Scientist: The target is a bacterial GyrI-like small molecule binding domain-containing protein: MNQEEYIQLGLNGEAPLKIIMRGSIEEVETNKVGVVSIVFATMDKKLAAEKIKEWSSKESQSYYMVYSVPLDTDLTALEHYPSIAITKEDLA

The starting antibody Fv, numbered sequentially along each chain, is: VH: QVQLVQSGAEVKKPGASVKVSCKASGYTDDVYTINWMRQAPGQGLEWMGWITNLDDTTKYADKFQGRVTFTLDTSISTAYMELSRLRSDDTAVYYCARTEVKEGYYREYWGQGTLVTVSS VL: DVVMTQSPLSLPVTLGQPASISCRSSQSPSFFGLGPSLHWYLQKPGQSPQLLIYKVSNRASGVPDRFSGSGSGTDFTLKISRVEAEDVGVYYCMQDGRNPYTFGQGTKLEIK

A model of the two together, with the target as the first chain:
């Protein structure tokens, strides 16, 4: 699945809470580190859609993704749960 | 099951424009993506870009930027691809493909293709 | 652009025998740990392409289990455990992990 298909998963979920996460590579002194942040949270699917579009078009070096987040649930049981992996290849 | 029906074959002269339609059966409130591809005679597949029903968000392959426009009329479930300033090397079969993704569900549907011939 | 290179480009196979198609990408079609976004399509003679395998190893709906995909990094493989007459056509790998989305040149599978 490509980024747009994962965005479909994140927006088409039944849970009303949508979050947007950002994965980025930052320099700390002489090292590169991966940083994962929650940068937006809303109950408004349309606003979440607008923000993921806006932020994905602004930065070519950061990865943005949207998720539907049910409450009181083990999120790792979802097919598309809030997570971003930073790999050795990303840090090279 | 979704079916995509594309408009019929077209013959164009160099410098003209073409607009290919892609009509889907049924309605959905879900976000989906329409990808456009083309295939020159005897050649492989080439991606042109996509459009979503998410505020008609588009992405164009750099090769086509400035010559191609995707539009979507959700009221009649129809996507359009318009390619301008046609050249002979734009002769190809043009395809639309709709991707629908949600929890436990992945489907991809292709139109039948539209032959566009560009000749003088 | 990510260049997708298929091997072989022509694949004559005896009915009932296995077949294997290789796809190599010029760089990993992964970004921020999404895994390789690598897919396989079959275009039967006179038809539109159809999705066989998505995200390296997932069979699309209705695809027989004799089709399997594997691979990681930049090297990917489509296997058919027993080739049937209906498997004739051109197979494409495609990556959509990096823009622009790119296809391999195609592998024409024929029954010999």
């Amino acid at each position: 699945m490509n980024q747009e298909e994962y965005i479909q998963l994140g927006l088409n979920g039944e849970a009303p809470l949508k979050i947007i996460m950002r994965g980025s590579i930052e320099e700390v002194e002489t090292n590169k580190v991966g940083v994962v942040s929650i940068v937006f949270a809303t109950m408004d699917k349309k606003l979440a859609a607008e923000k993921i579009k806006e932020w994905s078009s602004k930065e070519s070096q950061s990865y943005y993704m949207v998720y539907s987040v049910p409450l009181d649930t083990d999120l790792t049981a979802l097919e598309h749960y809030p997570s971003i992996a930073i790999t050795k290849e990303d840090l090279a | 099951q979704v079916q995509l029906v594309q408009s019929g074959a077209e013959v164009k002269k160099p410098g003209a424009s073409v607009k290919v339609s892609c009509k889907a059966s049924g309605y959905t409130d879900d976000v989906y993506t329409i990808n456009w591809m083309r295939q020159a005679p005897g050649q492989g597949l080439e991606w042109m870009g996509w459009i979503t029903n998410l505020d008609d968000t588009t992405k164009y392959a750099d090769k086509f930027q400035g010559r191609v426009t995707f539009t979507l009329d959700t009221s009649i479930s129809t996507a359009y691809m318009e390619l301008s300033r046609l050249r002979s090397d734009d002769t190809a079969v043009y395809y639309c493909a709709r991707t629908e993704v949600k929890e436990g569900y992945y489907r991809e549907y292709w139109g039948q293709g539209t032959l566009v011939t560009v000749s003088s | 652009d990510v260049v997708m290179t298929q091997s072989p480009l022509s694949l004559p196979v005896t009915l009932g025998q296995p077949a294997s198609i290789s796809c190599r990408s010029s760089q990993s079609p992964s970004f921020f740990g999404l895994g390789p976004s690598l897919h396989w399509y079959l275009q039967k003679p006179g038809q539109s392409p159809q999705l066989l395998i998505y995200k390296v190893s997932n069979r699309a709906s209705g695809v027989p289990d004799r089709f399997s995909g594997s691979g990681s990094g930049t090297d990917f493989t489509l296997k058919i455990s027993r080739v049937e007459a209906e498997d004739v056509g051109v197979y494409y790998c495609m990556q959509d992990g990096r823009n622009p989305y790119t296809f391999g040149q195609g592998t024409k599978l024929e029954i010999k």

Every structure and binding outcome here is predicted, and none is measured.

What happens with H:T52I, H:D55L and L:R98K, where H: and L: mark the heavy and light chains and target residues have no prefix?

Colleague: Predicted binding is much stronger, and all three mutations carry forward. H:Asp55 sits near the like-charged Glu50, whereas H:Leu55 packs against Ile7, Ala49 and Ile52. H:Ile52 gains contact with Glu4, while L:Lys98 only grazes Asp90. Nearby, H:Trp50 gains a hydrogen bond to Glu4, and H:Asp56 a salt bridge to Lys53. Trading repulsion for hydrophobic packing probably helps, though no mutation is tested alone.

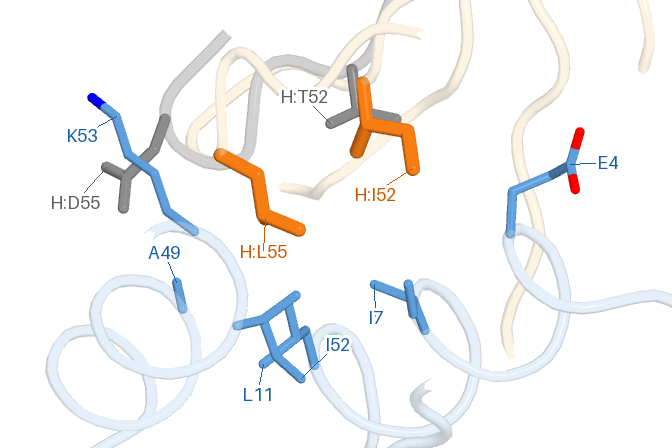
H:D55L and H:T52I near Glu4, Ile7, Ala49 and Ile52, with old side chains overlaid in gray, new ones in orange and target residues in blue. Dashes in these pictures mark polar contacts in a single prediction; only those that persist from model to model count as bonds in the text.

Scientist: From there, what about H:T33V and H:I52N?

Colleague: They are predicted to weaken binding. Valine lacks the hydroxyl of H:Thr33, and the hydrogen bond to Gln8 goes. H:Asn52 bonds to Glu4, but H:Trp50 stops doing so and the H:Asp56 salt bridge disappears, so the losses seem to outweigh the gain.

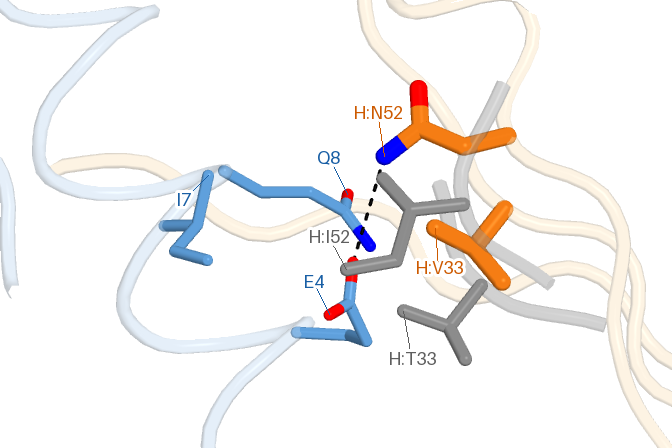
H:T33V and H:I52N beside Glu4, Ile7 and Gln8.

Scientist: And H:V31L, L:G35E and L:K98Y?

Colleague: That design is computed to be highly unfavorable against the best design so far. H:Leu31 adds contact with Gln8, L:Glu35 only brushes Met1, as glycine does, and L:Tyr98 finds no stable partner. The cost may lie elsewhere: H:Leu55 leaves Ile7 and Ile52, and H:Asp56 loses its bridge to Lys53.

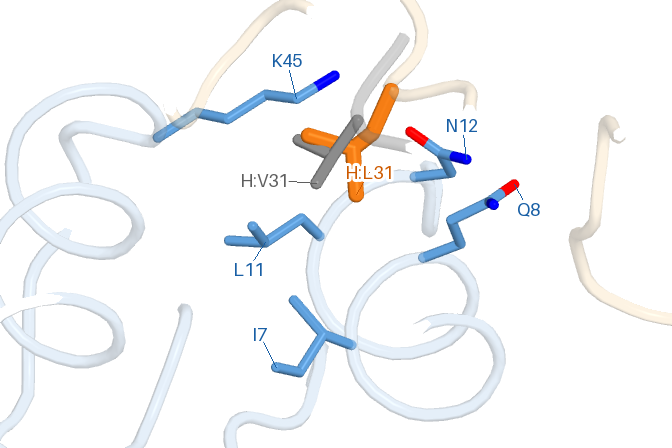
H:V31L with Gln8, Leu11 and Asn12.

Scientist: How do H:T33H and H:E103I fare?

Colleague: Predicted binding is much weaker. H:Ile103 replaces a charge repulsion near Glu79 with packing against Leu9, Glu79 and His80, and H:His33 still bonds to Gln8. However, H:Trp50 loses its bond to Glu4, and H:Ile52 its contact there. The bulkier histidine may disturb these neighbors.

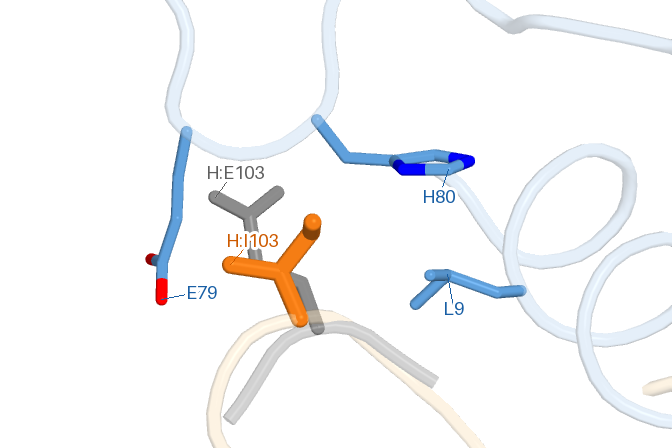
H:E103I with Leu9, Glu79 and His80.

Scientist: What about L:F31H with L:S37F?

Colleague: The pair is predicted to impair binding. L:Phe31 touches Asn2, Gln3, Tyr63 and Met65, while the more polar histidine keeps only Tyr63. L:Phe37 reaches beyond Met1 to Asn2 and Tyr6, apparently without compensating.

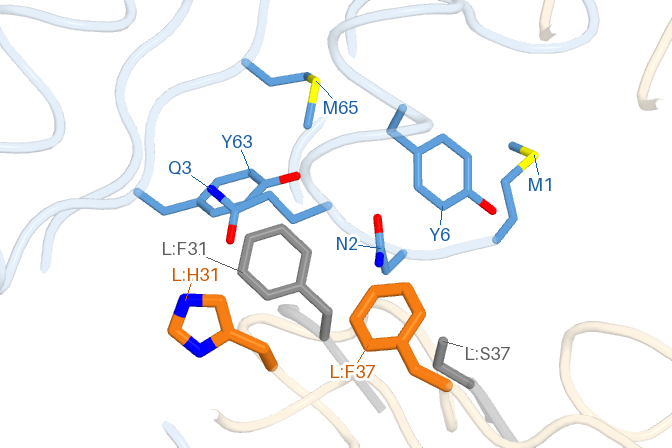
L:F31H and L:S37F among Met1, Asn2, Tyr6, Tyr63 and Met65.

Scientist: Suppose the mutations are H:T33L and L:L34Y.

Colleague: Predicted binding is weaker. H:Leu33 rests against Glu4, but its side chain cannot hydrogen-bond to Gln8. L:Tyr34 contacts Tyr6 just as leucine does, so the larger ring seems to add little.

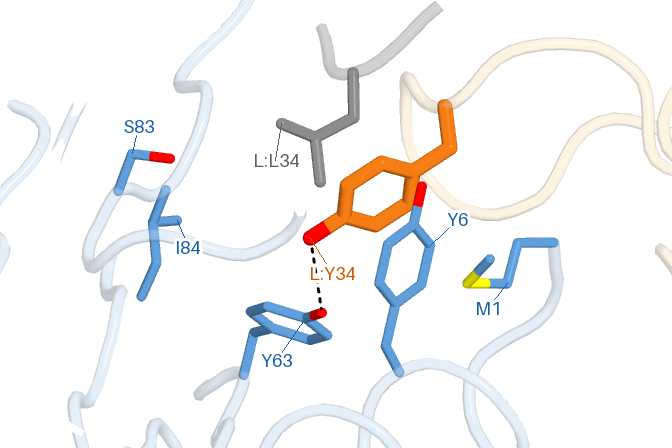
L:L34Y near Tyr6, Tyr63 and Ile84.

Scientist: What do H:V101Y, H:E103N and L:K55G do?

Colleague: Together they are computed to be unfavorable. H:Tyr101 keeps valine's backbone hydrogen bonds but trades packing against Gln8 for Met1. H:Asn103 removes the like charge near Glu79 while making little contact. L:Gly55 gives up lysine's packing and its salt bridge to Glu5, a plausible cost.

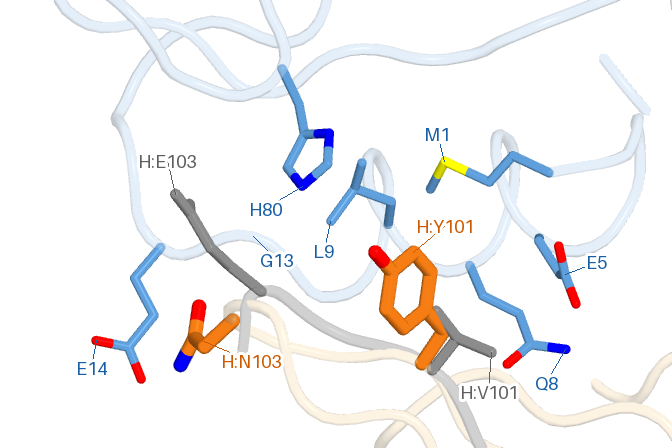
H:V101Y and H:E103N with Met1, Glu5, Gln8, Leu9 and Glu14.

Scientist: And L:F32I with L:G35M?

Colleague: They are predicted to weaken binding. L:Phe32 lies against Tyr63, Ile84 and Asp90 and bonds to Ala85 through its backbone. Isoleucine retains only Tyr63, suggesting that this surface suits a broad ring. L:Met35, like glycine, scarcely reaches Met1.

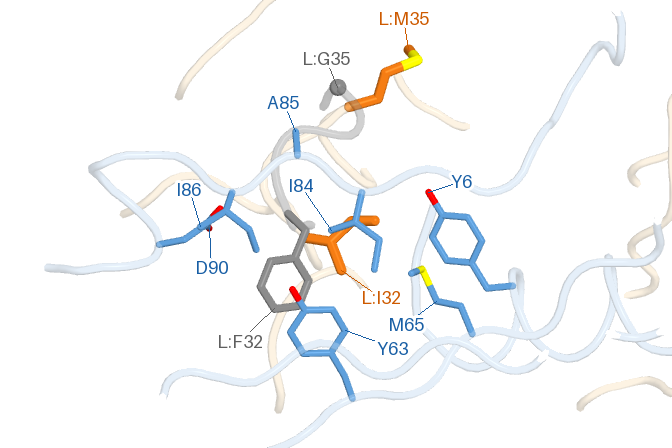
L:F32I and L:G35M with Tyr63, Ile84, Ala85 and Asp90.

Scientist: How about H:L54Y, L:G33Y and L:K55F?

Colleague: Predicted binding is weaker. L:Tyr33 adds a hydrogen bond to the Ser83 backbone and packing against Ile84 and Ala85, while H:Tyr54 meets Lys46 instead of Ala49. L:Phe55 preserves lysine's packing but not its salt bridge to Glu5, and the H:Asp56 bridge also goes. Those charge pairs may matter more than the added surface.

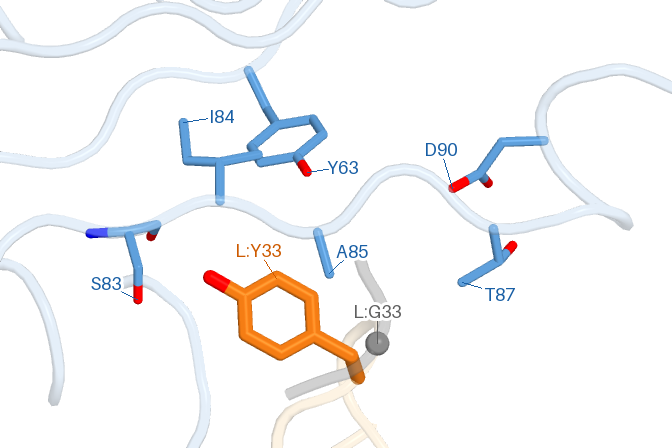
L:G33Y beside Ser83, Ile84 and Ala85.

Scientist: What happens with H:T28S and L:L34M?

Colleague: They are predicted to strengthen binding greatly, and both join the best design so far. Neither H:Thr28 nor H:Ser28 holds a contact. L:Met34 keeps leucine's contact with Tyr6 and extends to Ile84 and Ala85. Alongside it, L:Gly33 gains a backbone hydrogen bond with Ala85, and L:Phe31 reaches Tyr6. Methionine's longer, flexible chain may fit here, although its effect is not separated from that of H:T28S.

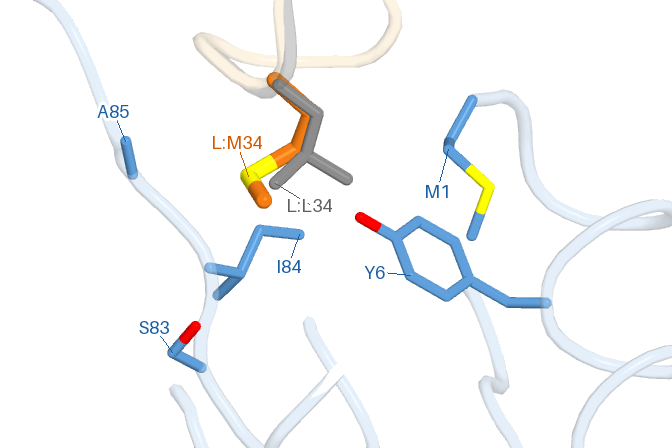
L:L34M with Tyr6, Ile84 and Ala85.

Scientist: On that design, what about H:Y32D, H:V101I and L:D96W?

Colleague: The combination is computed to be strongly unfavorable. H:Asp32, like tyrosine, only skims Gln8. H:Ile101 gains Met1 but loses the backbone bond to Gln8, and L:Trp96 replaces aspartate's side-chain hydrogen bond to Asn2 with packing. Extra bulk seems a poor substitute for those bonds.

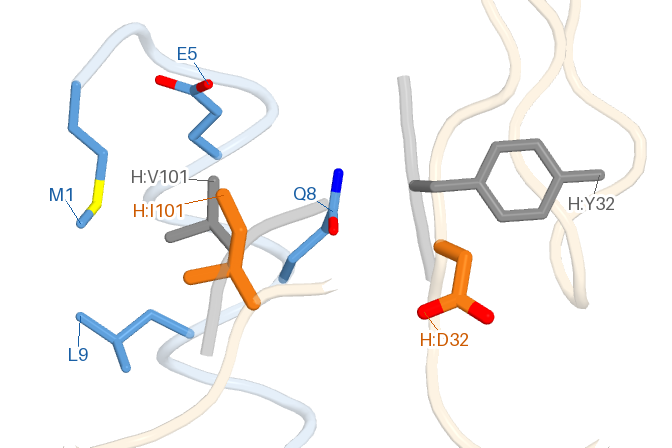
H:V101I and H:Y32D with Met1, Glu5, Gln8 and Leu9.

Scientist: And H:V31N, L:F31V and L:F32L?

Colleague: Predicted binding is far weaker. H:Asn31 bonds to Asn12 but loses valine's packing against Leu11. L:Val31 keeps only Tyr63 from phenylalanine's wide patch, and L:Leu32 loses Ile84. The reduced hydrophobic coverage probably contributes.

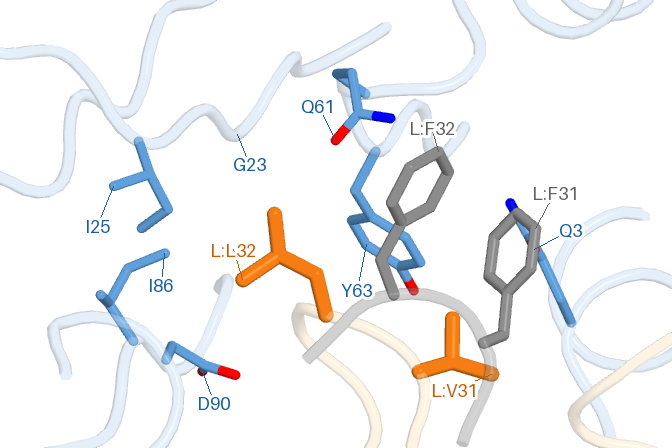
L:F31V and L:F32L near Gln3, Ile25, Tyr63 and Asp90, with the old binder overlaid.

Scientist: What comes of H:T33Y, H:W50A and L:F32Y?

Colleague: They are predicted to impair binding severely. They replace H:Thr33 and H:Trp50, which hydrogen-bond to Gln8 and Glu4, and add a hydroxyl to the ring lying against Ile25 and Tyr63. The new complex cannot be placed reliably, so its contacts offer no explanation.

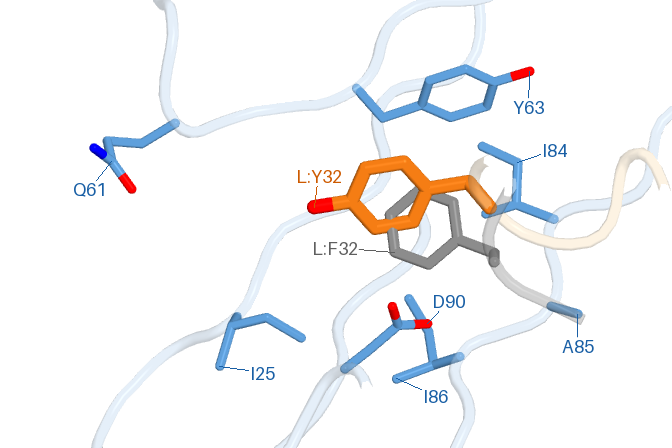
L:F32Y with Ile25, Tyr63, Ile84 and Asp90.

Scientist: How does H:V101L with L:F31N compare?

Colleague: Predicted binding is much weaker. In the best design so far, H:Val101 nestles against Glu5, Gln8 and Leu9, and L:Phe31 covers the patch around Tyr6 and Tyr63. A different shape or a small polar group could spoil those fits, but the new pose is too uncertain to tell.

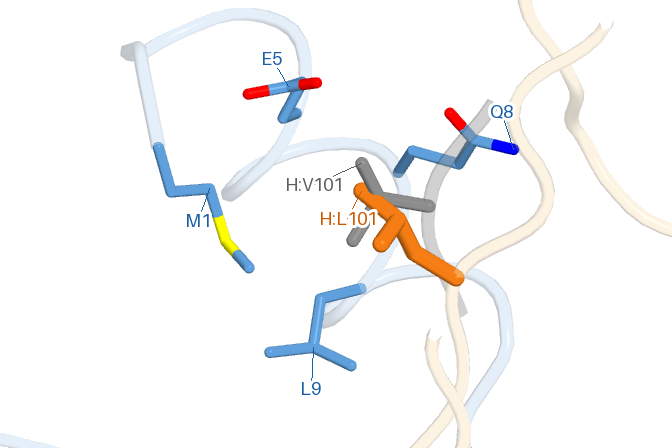
H:V101L with Met1, Glu5, Gln8 and Leu9.

Scientist: And H:D29S, H:D30T and H:Y106I?

Colleague: These are computed to be very unfavorable. H:Asp30 contacts Asn12, while H:Asp29 and H:Tyr106 graze Lys45 and Glu5, and none of their replacements holds a contact. The pose shifts, and H:Val31 loses Leu11 and its backbone bond to Asn12, suggesting that these lightly engaged residues help position the loops.

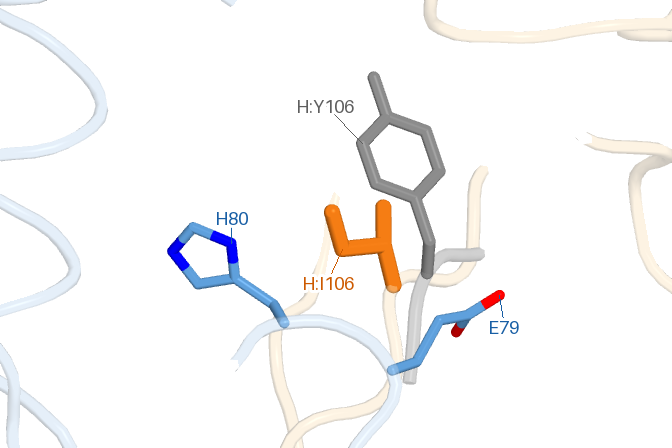
H:Y106I with Glu79 and His80, with the old binder overlaid.

Scientist: Which design is best overall?

Colleague: The one with H:T28S, H:T52I, H:D55L, L:L34M and L:R98K. Its predicted binding is much stronger than the starting design's, and its interface is modelled with confidence. Its sequence is: VH: QVQLVQSGAEVKKPGASVKVSCKASGYSDDVYTINWMRQAPGQGLEWMGWIINLLDTTKYADKFQGRVTFTLDTSISTAYMELSRLRSDDTAVYYCARTEVKEGYYREYWGQGTLVTVSS VL: DVVMTQSPLSLPVTLGQPASISCRSSQSPSFFGMGPSLHWYLQKPGQSPQLLIYKVSNRASGVPDRFSGSGSGTDFTLKISRVEAEDVGVYYCMQDGKNPYTFGQGTKLEIK

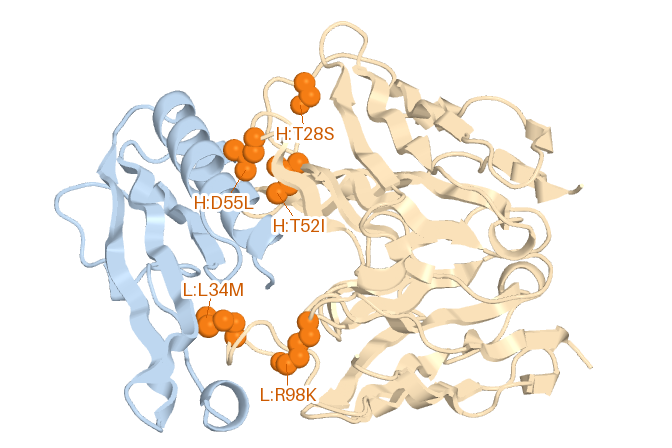
The whole final complex, with the target in pale blue, the binder in pale orange and the side chains that differ from the start as orange spheres.

Scientist: What does this target want from a binder?

Colleague: The predictions favor hydrophobic coverage of two patches. H:Leu55, in place of an acid, covers Ile7, Ala49 and Ile52. The rings of L:Phe31 and L:Phe32, with the flexible L:Met34, cover the surface around Tyr6, Tyr63 and Ile84.

Along the target's N-terminal stretch, they favor polar partners: L:Asp96 for Asn2, H:Trp50 and L:Tyr101 for Glu4, positively charged L:Lys55 for Glu5, and small H:Thr33 for Gln8. Compact H:Val31 and H:Val101 combine packing with backbone hydrogen bonds. Farther along the target, H:Asp56 pairs with Lys53.

Because the mutations come in groups, single-position lessons remain inferences. Still, the predictions argue against shrinking the light-chain phenylalanines, replacing H:Thr33, enlarging H:Val101, or trading hydrogen bonds and salt bridges for bulk.